Engineer: The target is a DUF6262 family protein from Aminobacterium.

Target sequence: MGDKQTTKKEKIELIQAVQEALKELKTSQQHIDFKAVSQKLGIARSTLYRNPIVREEITAAREASRATSTSLSELQEEIRHLKERVQKLEELSRQWEP

Starting binder sequence: SRRTALQMIDAQIGILEAIERLARLALRHLRRKLGPRSRTYRRLKREYERDAREAKRVLRALLRDPMSKTLHDAMIAALTRAFNSVVRIYRAAA

Structure prediction before any mutation:
Amino acid sequence: MGDKQTTKKEKIELIQAVQEALKELKTSQQHIDFKAVSQKLGIARSTLYRNPIVREEITAAREASRATSTSLSELQEEIRHLKERVQKLEELSRQWEP
Amino acid sequence: SRRTALQMIDAQIGILEAIERLARLALRHLRRKLGPRSRTYRRLKREYERDAREAKRVLRALLRDPMSKTLHDAMIAALTRAFNSVVRIYRAAA
């Protein structure tokens, strides 16, 4: 009983903190994503993602921000960079033993 | 260690977010090139959406069991499939 009420209070407080962070990011015309909110609040991205309301609010704010036009050549370079990040993650996973 | 597992999950969320952004951009270009009623556009969009849904499902499971090597491996595989879907969209748009 108390754990459920405490968890609900903590989730509401998290939602309010995220809403405030998003307002600040919008006002400062900064990039909006999970990393930006995580850094501003000092809260792990996994904690933000776990909360469905927070996840939806960050996603919606990201979509609502005016998307910068990105050329196909810029997209190609970003895709190449992302491939390297996935490969690095694969290498780290192979070495990790729980 | 739990710290390492959480660091890997953080990286996985970041990669998923990047995949989603690139997919939106690539789909926008593909839609502009082929039109929203194109069978190729609809197929590639659907394939990506399926892969993205699976990646999100696995991530939620991983967040409930962060030390599971099996779920970490499944998450990396799901990210790779979603990423490959974005590459296919990009190639069709280019």

Analyst: All structures and effects here come from a prediction model, and real binding may differ.

Engineer: What do L22I and A26V in the binder's first helix do, together with F83I in its third?

Analyst: The predicted effect is positive, so this becomes the incumbent. Ile22 keeps the target's Glu78, Ile79 and Leu82 but leaves Leu75, which Val26 now packs against where alanine hardly reached. Ile83 retains target Leu82 and Lys83, while binder Val86 takes over Ile79. Branched aliphatic side chains may share out this hydrophobic stripe better, though none earns the credit alone.

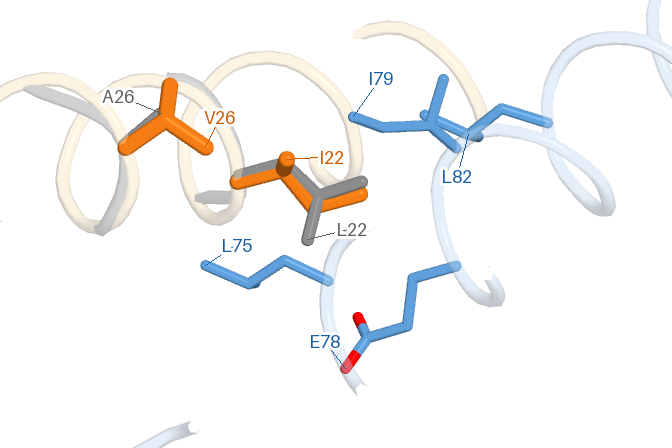
L22I and A26V near target Leu75, Glu78, Ile79 and Leu82, with the old binder overlaid on the new pose, old side chains gray, new ones orange and target residues blue. Each close-up shows one of several predicted models, with close polar atoms joined by dashes; only those that persist from model to model count as bonds in the text.

Engineer: What about R28K in helix 1, with K69S and Y90Q in helix 3?

Analyst: The calculation strongly disfavors them, and the variant cannot be placed on the target with confidence. Arg28 has no stable partner in the incumbent, but Lys69 hydrogen-bonds to the backbone of target Ser93 and Trp96, and Tyr90 covers target Leu72, Gln76 and Ile79. Shrinking both plausibly loosens opposite ends of the interface.

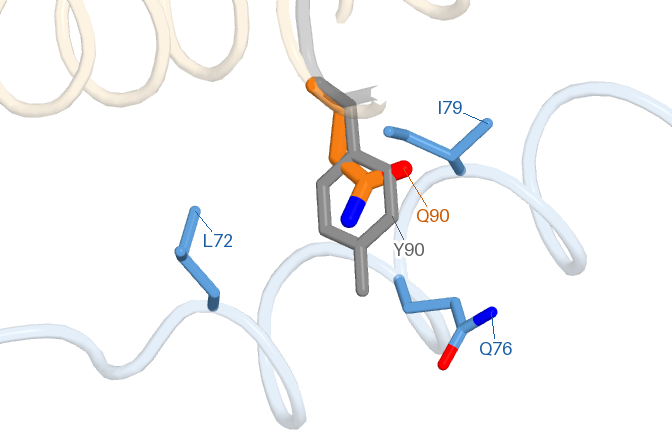
Y90Q overlaid on the earlier design's pose, beside target Leu72, Gln76 and Ile79.

Engineer: And I15L, A18E and R21L, all in helix 1?

Analyst: That set is superior by the score and is carried forward. Leu15 adds target Leu82 to its contacts with Arg85, Val86 and Leu89. Glu18 trades alanine's packing on target Leu82 for a salt bridge to Arg62, despite nearby Glu78. Leu21 gives up arginine's bridge to that glutamate and rests on target Arg62 and Glu63. Together they seem to suit the positive charge of Arg62 better.

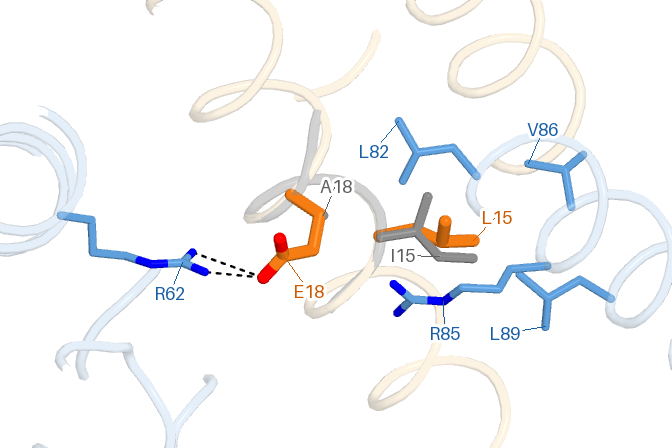
I15L and A18E near target Arg62, Leu82, Arg85, Val86 and Leu89, with the old binder overlaid on the new pose.

Engineer: How do L21Q, R60D and L79F fare, one in each helix?

Analyst: They are computed to be unfavorable. Gln21 keeps target Arg62 but loses Glu63, and binder Arg24 loses target Glu56 and Thr59. Asp60 gains a salt bridge to target Arg55, while Phe79, like the leucine, only grazes target Val86. The new charge pair apparently cannot offset the losses along helix 1.

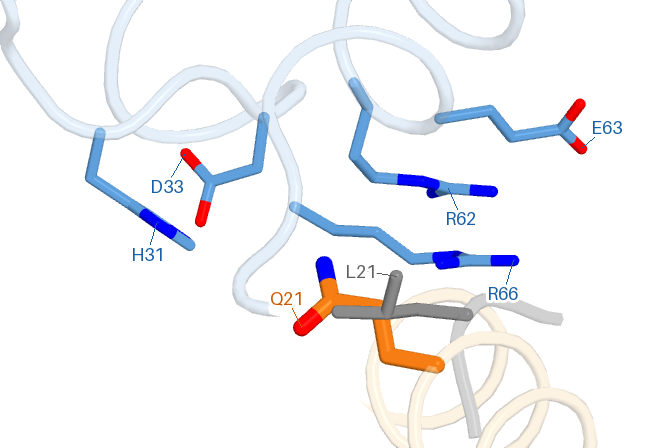
L21Q with target His31, Asp33, Arg62, Glu63 and Arg66.

Engineer: Suppose helix 1 takes L15I, E18L and I22V.

Analyst: The result is inferior by the score. Ile15 and Val22 both lose target Leu82. Leu18 picks it up, but at the price of the salt bridge to target Arg62. Packing on Leu82 from there seems a poor replacement for the original contacts and the charge pair.

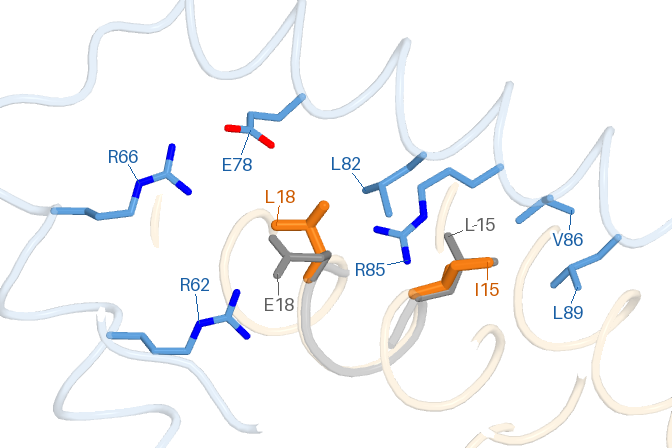
L15I and E18L among target Arg62, Glu78, Leu82, Arg85, Val86 and Leu89.

Engineer: What follows from E20Q and L25F in helix 1, plus V86F in helix 3?

Analyst: A large negative effect is predicted. Gln20 loses a marginal touch on target Thr59. Phe25 keeps target Leu75 but moves from Arg66 to Thr70 and Ser71. Phe86 adds target Leu82 to Ile79, while binder Ile22 loses both, so the rings may be crowding out existing packing.

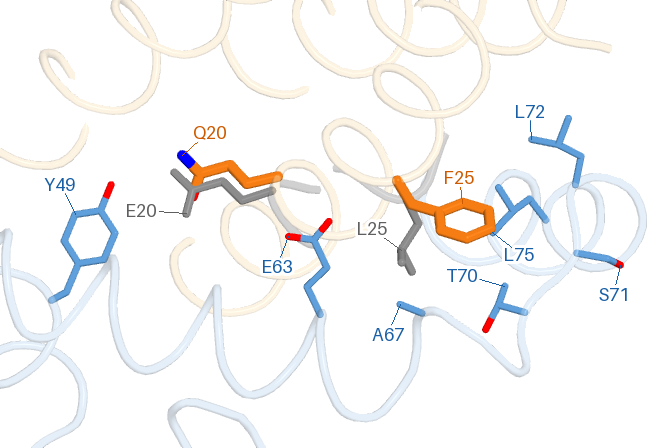
L25F and E20Q with target Tyr49, Glu63, Thr70, Ser71 and Leu75.

Engineer: Take R28E in helix 1, P66A in the loop before helix 3, and K69M.

Analyst: The calculation disfavors this variant. In the current incumbent Arg28 bridges to target Glu63, which glutamate cannot do. Met69 still lies against target Trp96 but loses Pro98 and, lacking lysine's amine, the hydrogen bonds to Ser93. Ala66 brushes Trp96 much as proline does, so the lost polar contacts are the likelier cause.

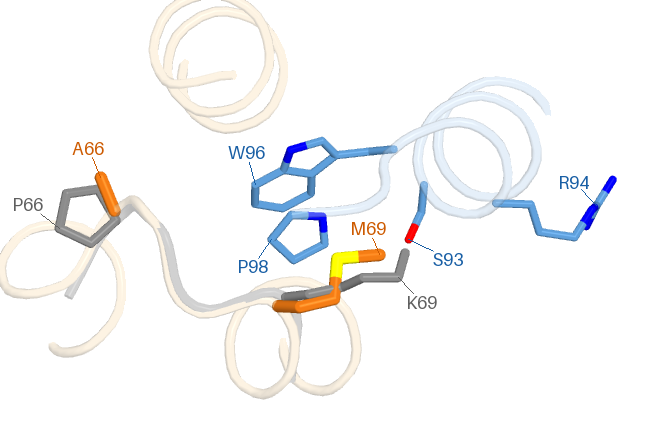
K69M and P66A beside target Ser93, Arg94, Trp96 and Pro98.

Engineer: What of L25Y, with R60W and L63Y in helix 2?

Analyst: It is far inferior by the score. Tyr25 hydrogen-bonds to the backbone of target Glu63, Tyr63 adds target Ser46 to Arg50, and Trp60, like the arginine, finds no lasting partner. However, binder Arg28 loses target Ala67, and Tyr90 its hydrogen bond to target Gln76. The added bulk may disturb that end, though the contacts hardly explain so large a drop.

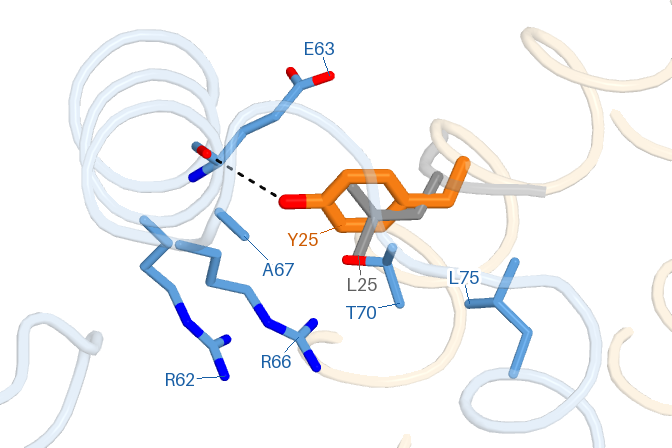
L25Y with target Arg62, Glu63, Arg66, Ala67, Thr70 and Leu75.

Engineer: And E17F and R24A in helix 1, with V87M in helix 3?

Analyst: The predicted effect is negative. Phe17 keeps target Phe34 and Tyr49 and reaches Arg55, but forfeits the salt bridge to Arg45. Ala24 cannot pair with target Glu56 and Glu63 as arginine does. Met87 lies more fully against target Ile79, which seems too little to repay the lost charge pairs.

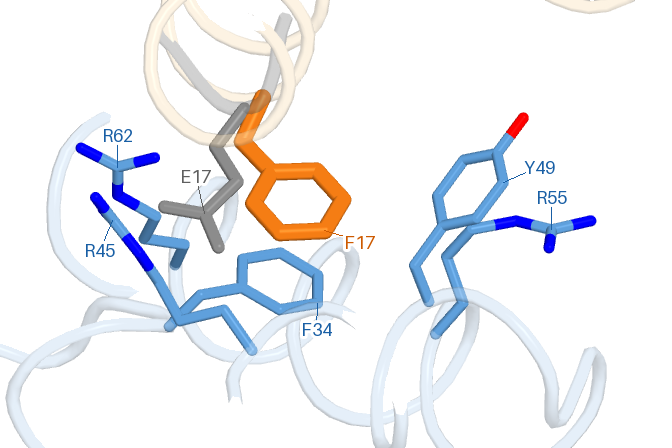
E17F among target Phe34, Arg45, Tyr49, Arg55 and Arg62.

Engineer: How about A5E, M8Q and Q12S, early in helix 1?

Analyst: They are computed to be neutral, and the incumbent stays. Glu5 adds a hydrogen bond to target Trp96. Gln8 exchanges methionine's contacts with target Leu92, Ser93 and Trp96 for Leu89, which Ser12 scarcely reaches. Either this end tolerates polar residues or the gains and losses cancel.

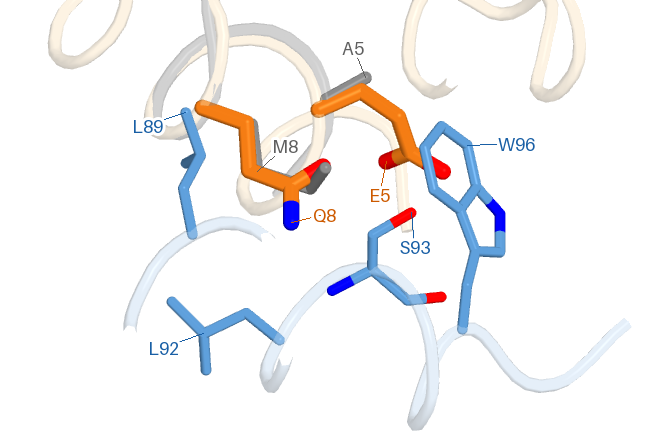
M8Q and A5E beside target Leu89, Leu92, Ser93 and Trp96.

Engineer: What if E17F comes with Q12I and the loop substitution M67F?

Analyst: That combination is disfavored by the calculation. Ile12 meets target Leu89 as glutamine does, and Phe17 again sacrifices the bridge to target Arg45. Phe67 largely loses methionine's contact with target Trp96 and Pro98, and binder Lys69 no longer bonds to target Ser93. The shared loss of the Arg45 bridge is suggestive, but the loop could also be responsible.

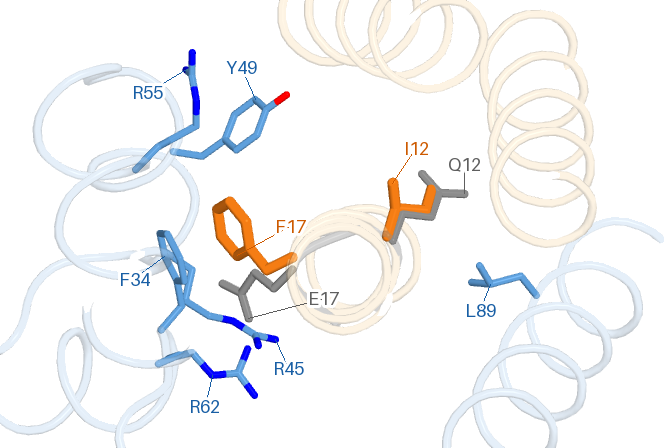
E17F and Q12I with target Phe34, Arg45, Tyr49, Arg55 and Leu89.

Engineer: Consider I13T and G14K in helix 1, and D73S in helix 3.

Analyst: They are computed to be unfavorable. Thr13 holds target Tyr49 but loses Ser46. Lys14 puts a positive charge beside target Arg45, and binder Asp10's salt bridge to that arginine disappears, which suggests repulsion. Ser73 also drops aspartate's hydrogen bond to target Ser93.

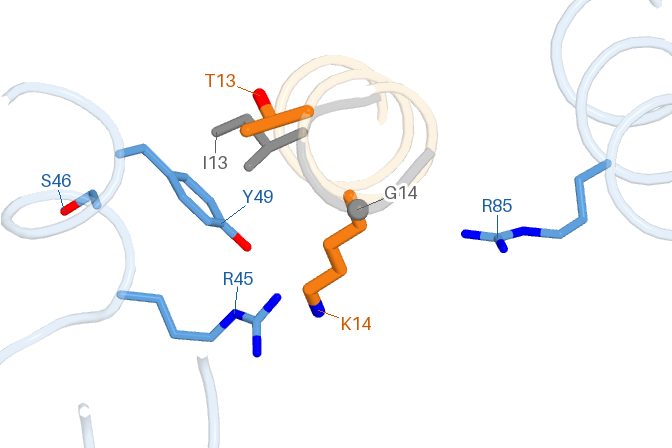
G14K and I13T near target Arg45, Ser46, Tyr49 and Arg85.

Engineer: What happens with L16K and I22G in helix 1, alongside I83V?

Analyst: The predicted effect is strongly negative. Lys16 keeps target Tyr49 and adds a hydrogen bond to it. But Gly22 abandons target Glu78, Ile79 and Leu82, and Val83 keeps Lys83 while losing Leu82 and Val86. This probably hollows out the hydrophobic center, and glycine also tends to weaken helices.

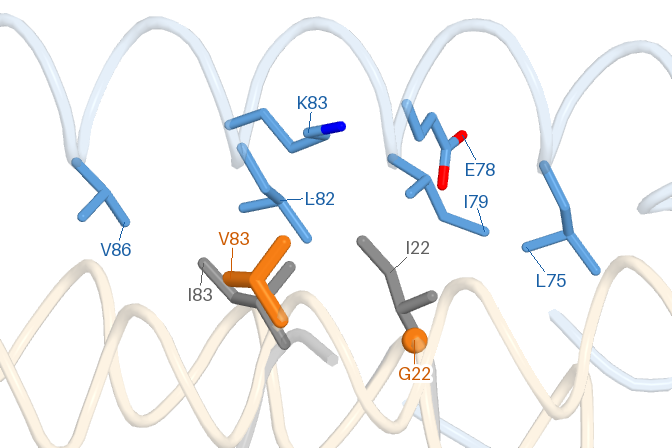
I83V and I22G facing target Leu75, Glu78, Ile79, Leu82, Lys83 and Val86.

Engineer: And Q12M, R60M and D73E, one per helix?

Analyst: These are favored by the calculation and make the new incumbent. Met60 packs against target Arg50, where arginine had no steady partner; a neutral, flexible chain plausibly suits that positive patch. Met12 only skims target Leu89, and Glu73 loses the hydrogen bond to target Ser93, so the contacts explain the gain only in part.

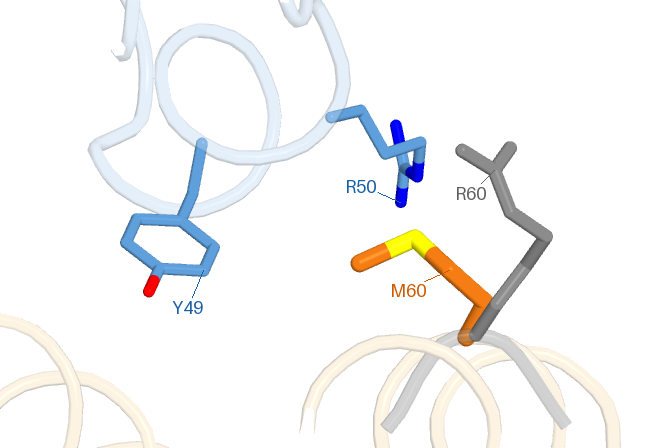
R60M beside target Tyr49 and Arg50.

Engineer: What do S1N at the amino terminus, E20Q and M60F do?

Analyst: They leave the design inferior by the score. Asn1 loses serine's backbone hydrogen bond to target Trp96. Gln20 gains a hydrogen bond to target Thr59, and Phe60 keeps target Arg50. Elsewhere binder Asp10 loses its backbone bond to target Arg45, and Met8 leaves target Leu89. These scattered losses identify no single cause.

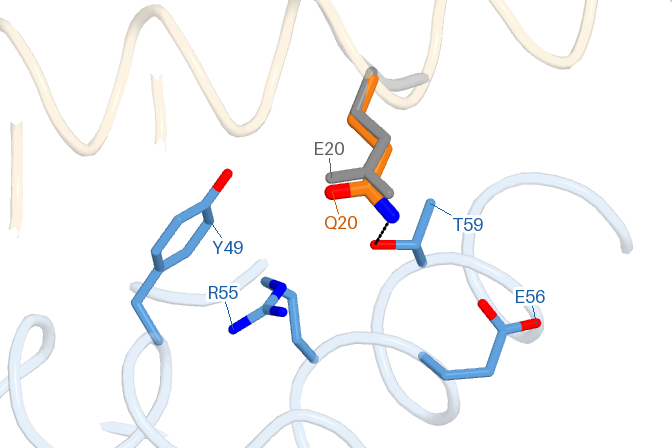
E20Q with target Tyr49, Arg55, Glu56 and Thr59.

Engineer: How does the binder take E18L, L25R and I83Y?

Analyst: The calculation heavily disfavors them. Leu18 again swaps the bridge to target Arg62 for packing on Leu82. Arg25 hydrogen-bonds to target Thr70 but brings like charge close to Arg66. Tyr83 shifts from target Val86 to Ile79, and binder Glu17 loses its bridge to target Arg45. Poorer charge matching is a likely contributor.

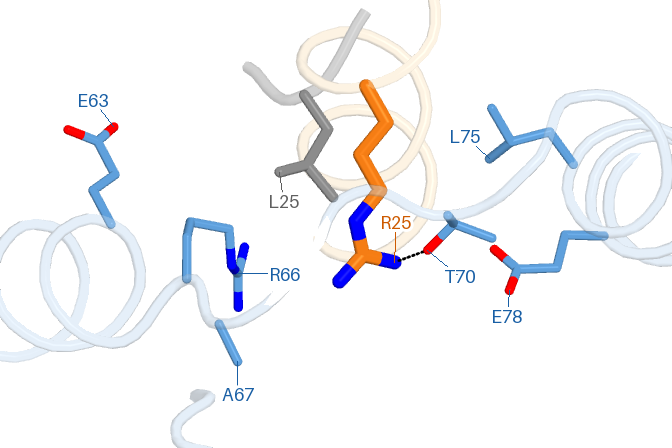
L25R among target Glu63, Arg66, Ala67, Thr70, Leu75 and Glu78.

Engineer: What about L16M, E18K and I19T in helix 1?

Analyst: They are computed to be highly unfavorable. Met16 preserves the contact with target Tyr49. Lys18 pairs with target Glu78 but sits near Arg62 and Arg66, which presumably outweigh that attraction. The smaller, polar Thr19 also nearly lets go of target Leu82.

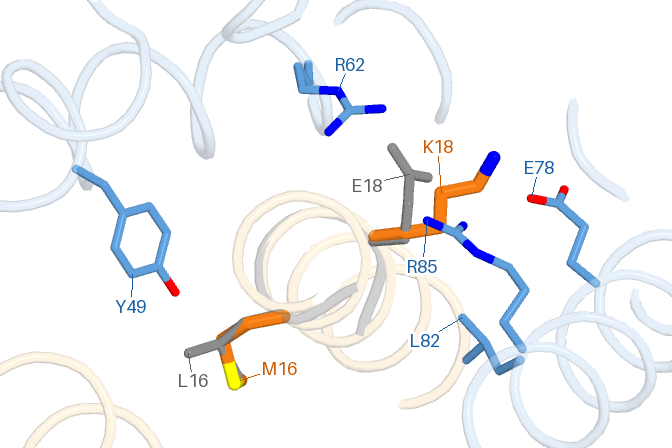
E18K and L16M with target Tyr49, Arg62, Glu78, Leu82 and Arg85.

Engineer: And G14V, L59F and Y90R, in the first, second and third helices?

Analyst: The score is essentially unchanged, so they are not adopted. Val14 stays marginal to target Arg45 and Arg85, and Phe59 meets target Tyr49 as leucine does. Arg90 loses target Leu72 but keeps Ile79 and the hydrogen bond to Gln76. Arginine may have the reach to stand in for tyrosine, which glutamine perhaps lacks.

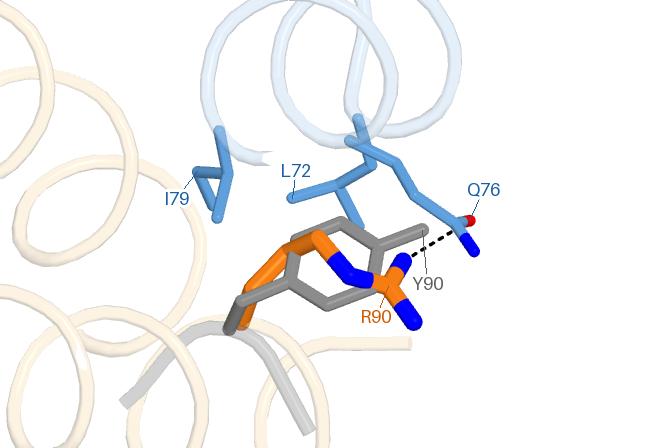
Y90R beside target Leu72, Gln76 and Ile79.

Engineer: What comes of M8G, G14Y and L21W in helix 1?

Analyst: The predicted effect is negative, by a wide margin. Gly8 gives up nearly all packing on target Leu89, Leu92, Ser93 and Trp96. Tyr14 leans on target Arg45, while binder Asp10 loses its backbone bond there. Trp21 finds only leucine's partners, target Arg62 and Glu63, and binder Leu15 loses target Leu82. Lost packing and added bulk may combine to unseat the helix.

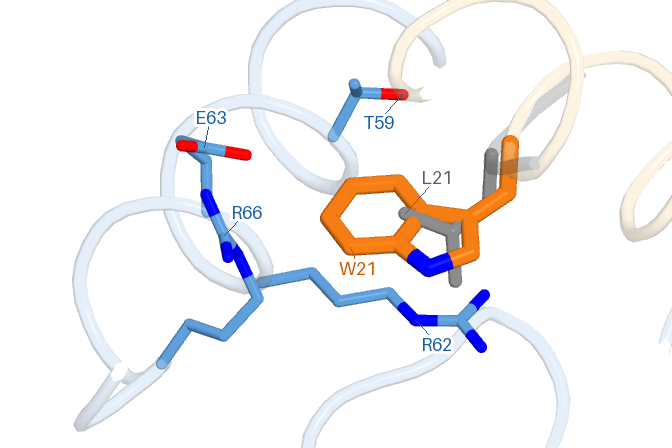
L21W with target Thr59, Arg62, Glu63 and Arg66.

Engineer: Which design stands best overall?

Analyst: The incumbent from the Q12M, R60M and D73E round, which also carries L22I, A26V, F83I, I15L, A18E and R21L. It is far superior to the start by the score, with a confidently predicted interface.

Final sequence: SRRTALQMIDAMIGLLEEIELIARLVLRHLRRKLGPRSRTYRRLKREYERDAREAKRVLMALLRDPMSKTLHEAMIAALTRAINSVVRIYRAAA

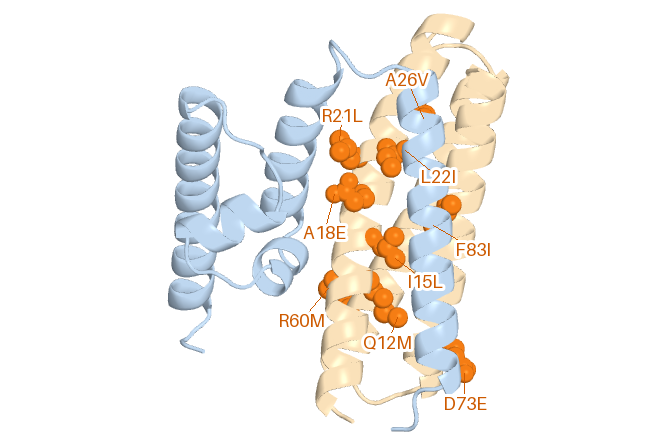
The final complex, target pale blue and binder pale orange, with side chains that differ from the start as orange spheres.

Engineer: What does this target want from a binder?

Analyst: The predictions favor medium-sized aliphatic side chains along the target's stripe of Leu75, Ile79, Leu82, Val86 and Leu89, supplied by binder Leu15, Ile19, Ile22, Leu25, Val26, Ile83 and Val86. Beside it they favor matched charges: binder Asp10 and Glu17 for target Arg45, Glu18 for target Arg62, and Arg24 and Arg28 for the target's acidic Glu56 and Glu63 patch.

At the edges, they favor binder Lys69 bonding to the backbone near target Trp96, and a long hydrogen-bonding residue at binder position 90 for target Gln76. Hydrophobic residues cover target Tyr49 and Arg50, with Met60 on the latter.

They disfavor designs with glycine at binder positions 8 or 22, aromatic rings at 17, 21 or 25, or positive charge at 14, 18 or 25, near the target's arginines. Because the substitutions come in groups, these preferences for individual positions remain inferences.